Minibinder changes against a Streptosporangiales hemerythrin domain-containing protein

The starting design was a 78-residue minibinder that laid its first and third helices against a helical face of a hemerythrin domain-containing protein from Streptosporangiales. All structures and changes in binding were computed, and none was confirmed by measurement.

Target sequence: MHLRLREELAALREDVDTHLDGGPRRPRDLRTHCLAFCSALQRHHTGEDGGAFPALAEQFPGLRPVLDELRRDHVLVEDSLRRLQALLDDLDEKADATEVRTELDSLAALMETHFVYEEKRIVAALNGLKVPGWDRTRPDFLRIG

Starting sequence: SLSRLLDTLTIAFEVVMEAADRMPPDEIIELIEALLDLLPRESERIAGEPGGERVQEVIRYMARRLRDELDEVRERHQ

Structure prediction before any mutation:
């Protein structure tokens, strides 16, 4: 899951760069692309907050502090998504191209920092616990590809 | 640019987090501390730039996660 989201964000950043360099060729496509990415990231967090993290916390109570921190990170990401969506609603009229680029780049850094921390803490904790069947039931967000 | 700064700091964060369990603890502590010293300086340098406040928020978040990792490394090696 994280690999796909990373790839989708990289494609979105490239699309934004092309739009800002080339002007009006793809305004509606850019907005559609951003909204699709925001939806995908929101679905990922909803699955973690409402499903995967509660299940991990129940099976591995020692992870609760880490999972609580990760859920708080999702709030920061959600705030960034809302800001980006608001800017894109005004793209044709009021949006500053620099402001759009800065918010997207900030989202990218925020998301990658969060993904790296999440992957490290959850995988390390599970490996340290030597859980039977861990290799067969590895959570989807830990898969690459 | 702010974009280049964010990309550079993100790469630095990734490198540190990947290296944390592979390097001697005194070396990784020094690396994390060096990065934690750099982040406020970069945050101050970009103050007042358009979008700088937003980037400062991201830098504070990165610093928080680096400090958390620093605490983890110190606890493992006491």
């Amino acid at each position: 899951m994280h690999l796909r989201l990373r790839e989708e964000l990289a494609a979105l950043r490239e699309d934004v760069d092309t739009h800002l360099d080339g002007g009006p060729r793809r305004p509606r496509d850019l907005r559609t692309h951003c909204l699709a990415f925001c939806s995908a990231l929101q679905r990922h967090h909803t699955g973690e907050d409402g499903g995967a993290f509660p299940a991990l916390a129940e099976q591995f109570p020692g992870l609760r502090p880490v999972l609580d921190e990760l859920r708080r990170d999702h709030v920061l990401v959600e705030d960034s998504l809302r800001r980006l969506q608001a800017l894109l609603d005004d793209l044709d009229e009021k949006a500053d191209a620099t402001e759009v680029r800065t918010e997207l780049d900030s989202l990218a850094a925020l998301m990658e920092t969060h993904f790296v921390y999440e992957e490290k803490r959850i995988v390390a904790a599970l490996n340290g616990l030597k859980v039977p069947g861990w290799d067969r039931t590895r959570p989807d967000f830990l898969r690459i590809g | 640019s702010l974009s280049r700064l964010l990309d550079t700091l993100t790469i630095a964060f990734e490198v540190v987090m990947e290296a944390a369990d592979r390097m001697p603890p005194d070396e990784i502590i020094e690396l994390i501390e060096a990065l934690l010293d750099l982040l406020p300086r970069e945050s101050e340098r970009i103050a007042g730039e358009p979008g700088g406040e937003r980037v400062q928020e991201v830098i504070r978040y990165m610093a928080r996660r680096l400090r958390d990792e620093l605490d983890e490394v110190r606890e493992r090696h006491q």

Binder L6, F13, M17, V58, Y61 and M62 covered the target stretch from D105 to K120, with salt bridges around them. Each variant was built on the template, the best design up to that point. Residues are the binder's unless marked as the target's.

Changing L to M at position 6, E to L at 14 and A to V at 20 was predicted to reduce affinity sharply. L6 had rested on target D105 and A109, E14 beside target E112, and A20 at the fringe of target K120. The variant had no reliable placement, so any relief of repulsion at position 14 could not be judged.

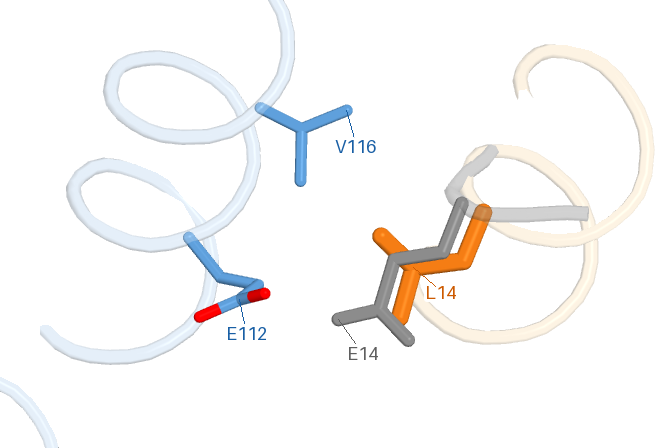
E to L at position 14 near target E112 and V116, with the old side chain gray, the new one orange and target residues blue. These views use one predicted model apiece and draw its polar contacts as dashes; the text counts only contacts that most of the models share.

By the model's reckoning, the variant with L to Y at position 2, R to E at 54 and E to K at 72 was a far weaker binder than the template. It could not be placed with confidence. R54 had paired with target E103 and E72 with target R121, so both reversals probably turned attraction into repulsion.

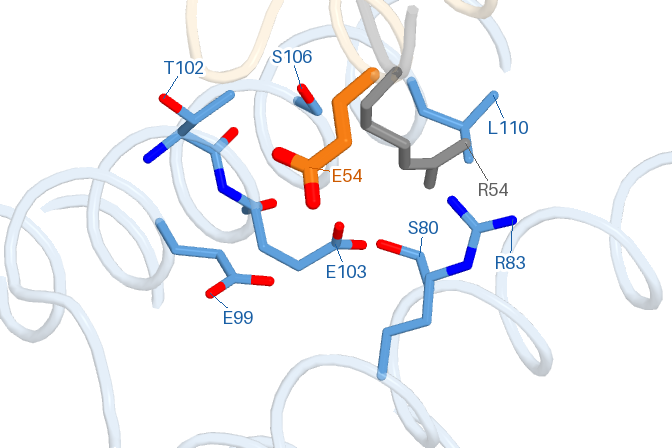
R to E at position 54, overlaid on the template's pose, near target S80, R83 and E103.

With S to D at position 3, A to W at 20 and R to P at 65, predicted target engagement fell steeply. No dependable complex emerged. S3 had hydrogen-bonded to target D105, and R65 had formed a salt bridge with target D73. Proline cannot supply that charge and tends to break helices.

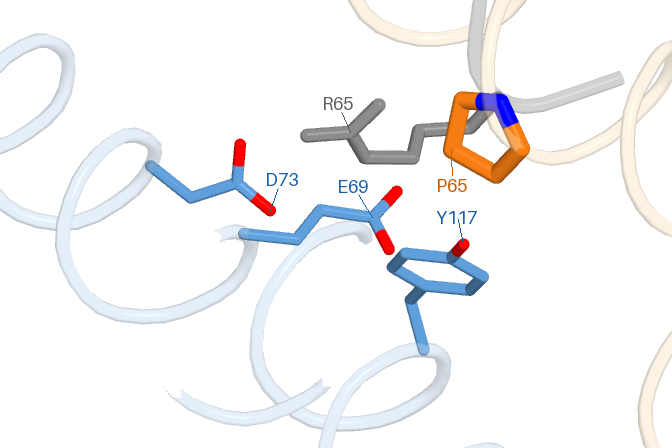
R to P at position 65 near target E69, D73 and Y117.

The variant with L to W at position 6, M to S at 62 and R to Y at 65 was expected to bind far more weakly. Its placement was uncertain. Tryptophan may have crowded target A109, serine offered target T113 less surface than M62 had, and tyrosine lacked the charge to pair with target D73.

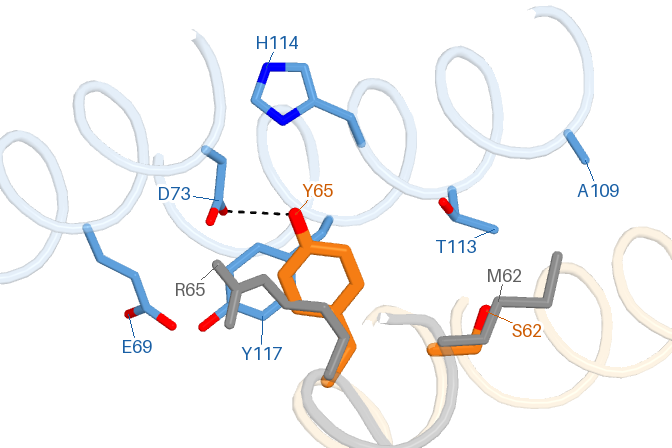
R to Y at position 65 and M to S at 62 near target D73, T113 and Y117.

Changing L to A at position 6, E to R at 14 and R to E at 65 was predicted to lower affinity greatly. No binding arrangement was credible. Arginine could in principle complement target E112, but the variant also shrank a packing side chain and put an acid where R65 had met target D73.

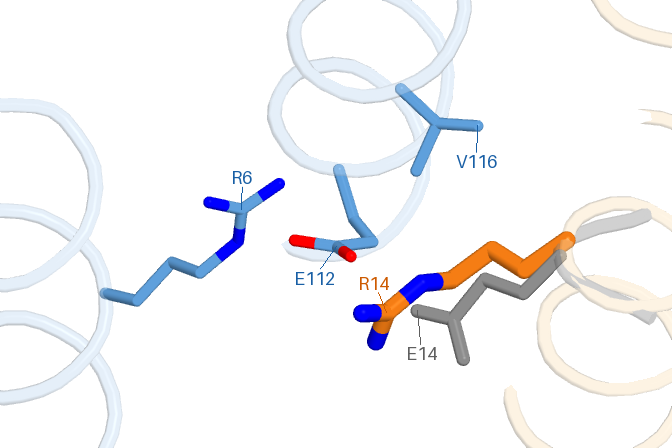
E to R at position 14, overlaid on the template's pose, near target R6, E112 and V116.

The model rated the variant with M to R at position 17, R to L at 54 and V to I at 55 a much weaker binder. It found no convincing fit. M17 had lain against target V116, Y117 and K120, where arginine risked repelling the lysine. Leucine could not reproduce R54's polar bonds to target S80 and E103.

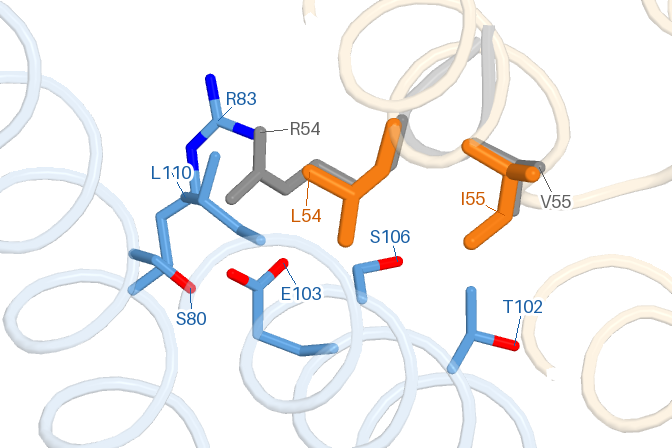
R to L at position 54 and V to I at 55, overlaid on the template's pose, near target S80, T102 and E103.

With L to V at position 2, L to F at 6 and E to Q at 57, computed engagement dropped heavily. The complex was left unresolved. L2 had only grazed target T102, so likelier causes were the stiff ring beside target A109 or the removal of E57's charge opposite target R83.

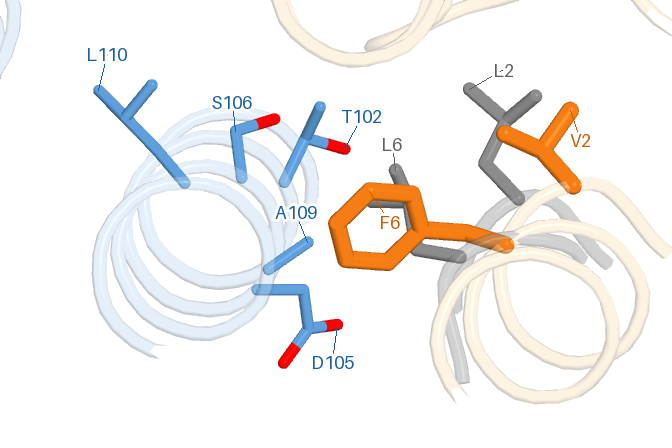
L to F at position 6 and L to V at 2, overlaid on the template's pose, near target T102, D105 and A109.

The variant with only S to D at position 3 was expected to bind far more weakly. This one change left the binder without a trustworthy placement. Serine had hydrogen-bonded to target D105, whereas aspartate would probably repel it.

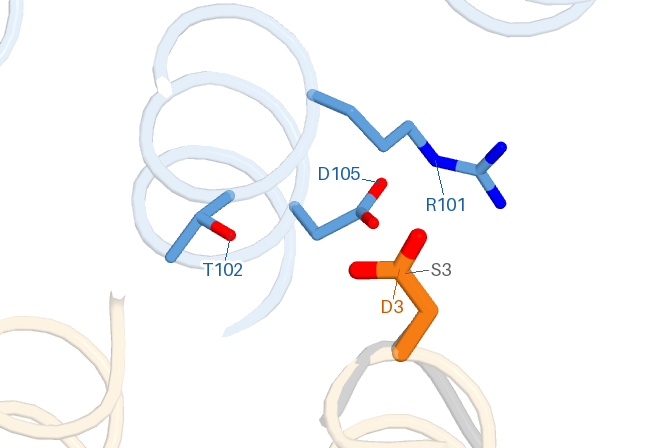
S to D at position 3, overlaid on the template's pose, near target R101, T102 and D105.

Changing S to D at position 3, F to L at 13 and E to Q at 72 was predicted to cut affinity severely. The placement was again unreliable. D3 alone had done as much, which obscured any cost of trimming F13 against target T113 and V116 or neutralizing E72 opposite target R121.

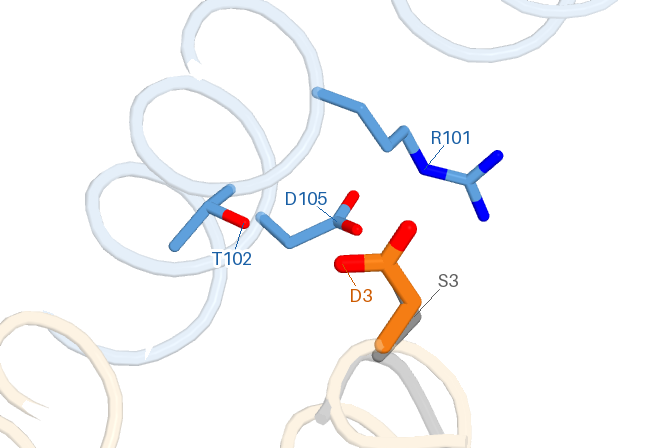
S to D at position 3, overlaid on the template's pose, beside target R101, T102 and D105.

By the model's reckoning, the variant with S to R at position 3, T to V at 10 and L to A at 66 was a stronger binder. It became the template. R3 replaced serine's hydrogen bond with salt bridges to target D17 and D105, despite nearby target R13 and R101. V10 kept threonine's contact with target E112 and added target A109, a good match for a nonpolar side chain. Position 66 made no lasting target contact, and no single change could be credited.

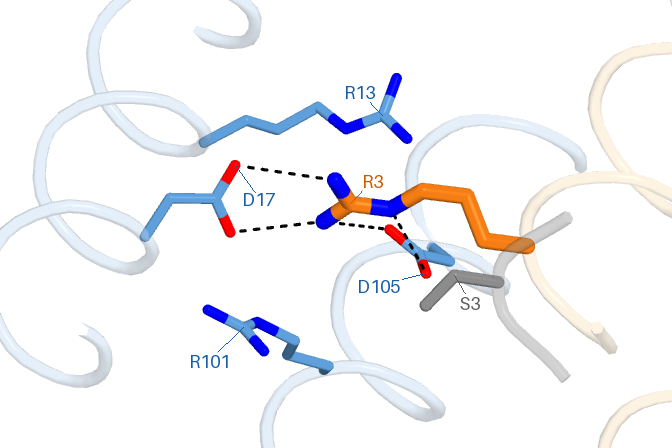
S to R at position 3 among target R13, D17, R101 and D105.

With I to Q at position 28, predicted engagement improved, and the change was carried forward. Neither side chain at this second-helix position touched the target consistently, so the contacts did not explain the gain.

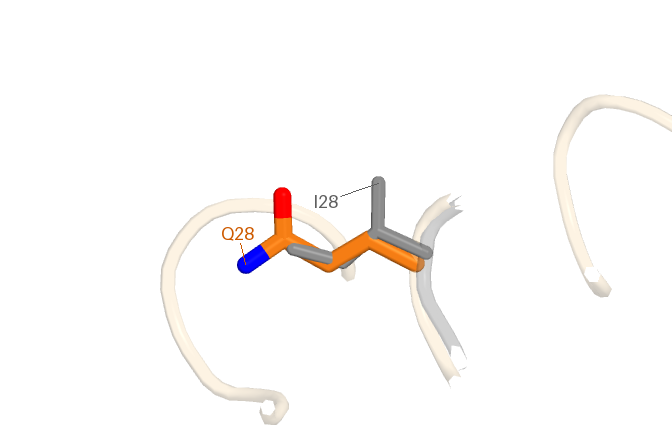
I to Q at position 28, with no target residue close enough to draw.

The variant with I to A at position 11, E to R at 14 and D to N at 21 was expected to bind more tightly. It became the template. R14 turned a like-charge pairing with target E112 into a salt bridge, although it approached target R6. N21 held target K120 by a hydrogen bond instead of a salt bridge, and position 11 stayed off the interface. The new charge pair plausibly helped, and R14's earlier poor showing may have come from its companion changes.

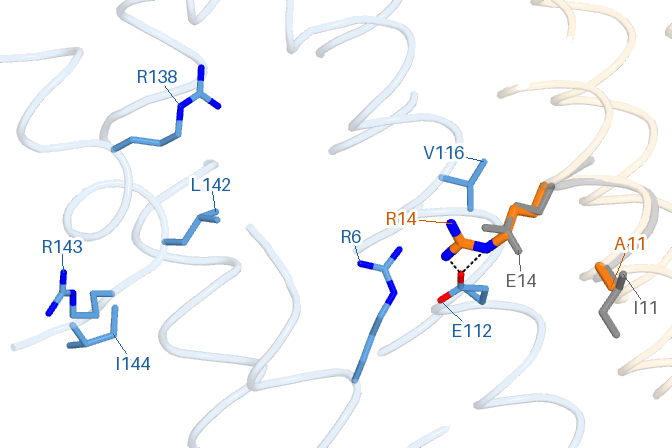
E to R at position 14 and I to A at 11 near target R6, E112 and V116.

Changing Y to T at position 61 was predicted to reduce affinity. Tyrosine had hydrogen-bonded to target D73 and lain across target L76, L110 and T113. Threonine only brushed these residues, apparently too short to fill the space, and R54 also lost its bonds to target S80 and E103.

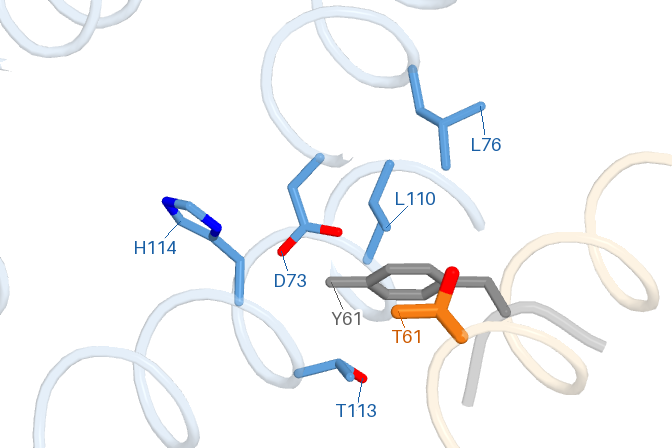
Y to T at position 61 near target D73, L76, L110 and T113.

The model rated the variant with L to F at position 6, R to W at 54 and E to D at 69 a far weaker binder. F6 added contact with target S106, and D69 kept the salt bridge to target K120. W54 only skimmed the surface, giving up arginine's bonds to target S80 and E103, which seemed the likeliest cause.

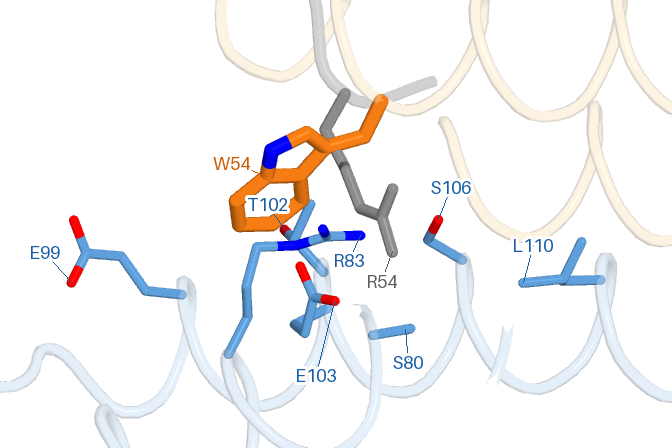
R to W at position 54 near target S80, R83, E103 and S106.

With D to F at position 7, P to A at 50 and R to Y at 65, computed engagement fell sharply. No firm placement emerged. D7 had paired with target R13, and R65 with target E69 and D73, salt bridges that neutral rings cannot make. P50, in a loop, had hardly reached target T98.

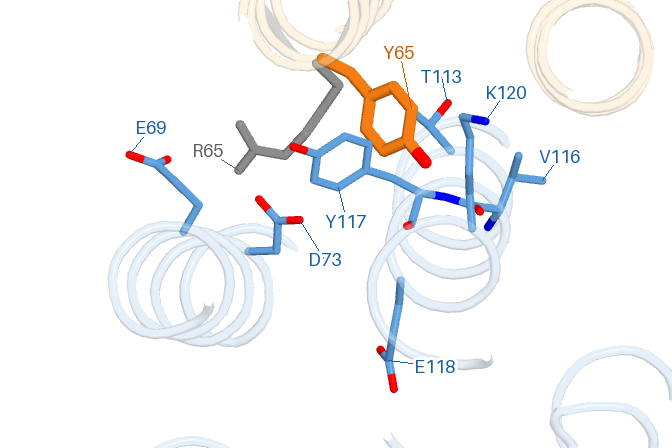
R to Y at position 65, overlaid on the template's pose, near target E69, D73 and Y117.

The variant with R to K at position 3, E to D at 69 and E to K at 72 was expected to bind more weakly. K3 still touched target D105 but lost the salt bridges to it and to target D17, perhaps for lack of arginine's reach. K72 faced target R121 with a like charge, while D69 stayed paired with target K120.

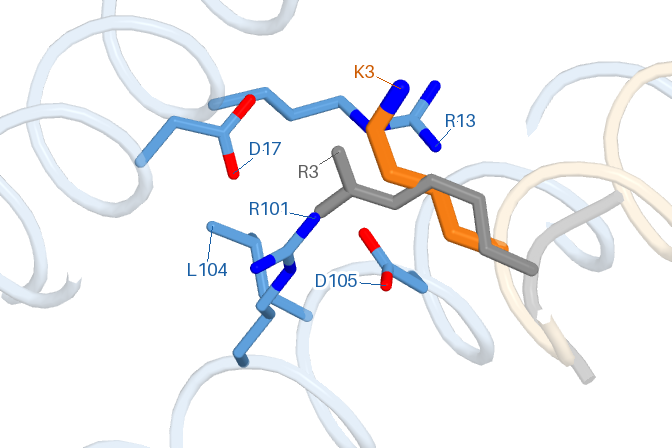
R to K at position 3 near target R13, D17 and D105.

Changing R to K at position 54, V to D at 58 and E to Y at 69 was predicted to reduce affinity greatly. The binder's placement became doubtful. V58 had sat on target S106 and L110, where burying an acid would probably be costly. Tyrosine removed the charge facing target K120, and lysine may not have matched R54's bonding.

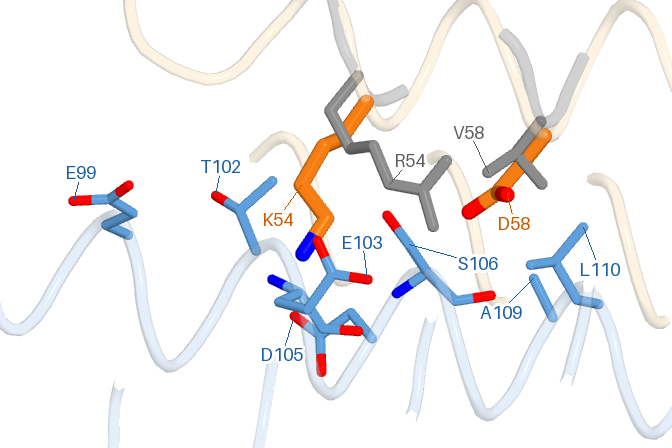
R to K at position 54 and V to D at 58, overlaid on the template's pose, near target E103, S106 and L110.

By the model's reckoning, the variant with F to N at position 13, V to Y at 55 and R to K at 65 was a weaker binder. N13 largely lost the ring's contact with target T113 and V116. K65 kept the salt bridge to target D73 but lost the bonds to target E69. These losses apparently outweighed Y55's new hydrogen bond to target D105.

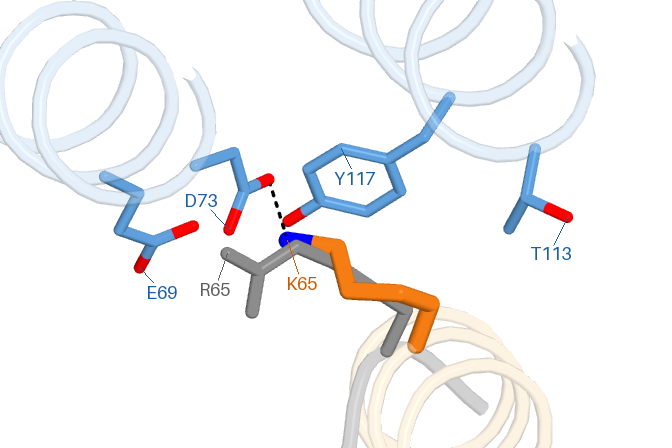
R to K at position 65 near target E69, D73, T113 and Y117.

The best design carried R3, V10, A11, R14, N21, Q28 and A66. It was predicted to bind far better than the start, with a confidently modelled interface.

Final sequence: SLRRLLDTLVAAFRVVMEAANRMPPDEQIELIEALLDLLPRESERIAGEPGGERVQEVIRYMARRARDELDEVRERHQ

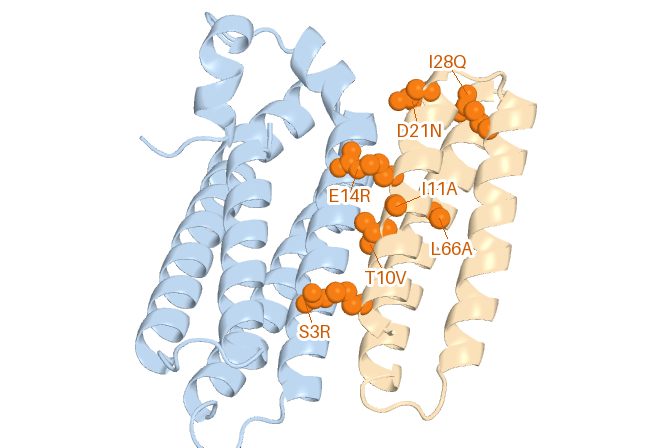
The final complex, with the target pale blue, the binder pale orange and side chains that differ from the start as orange spheres.

For this target, the predictions favored a nonpolar center of L6, V10, F13, M17, V58 and M62 over target A109, L110, T113 and V116, with Y61 spanning target L76 and L110 and bonding to target D73. Around it they favored arginines facing target acids: position 3 for D17 and D105, 14 for E112, 54 for E103, and 65 for E69 and D73. Acids at positions 7, 69 and 72 suited target R13, K120 and R121.

The clearest things to avoid, each tested alone, were an acid at position 3 and a short side chain at 61. Every variant that replaced L6, F13, R54, R65 or E72 also had weaker predicted binding, including those with lysine for arginine, but these changes always came with others and their individual costs remained uncertain.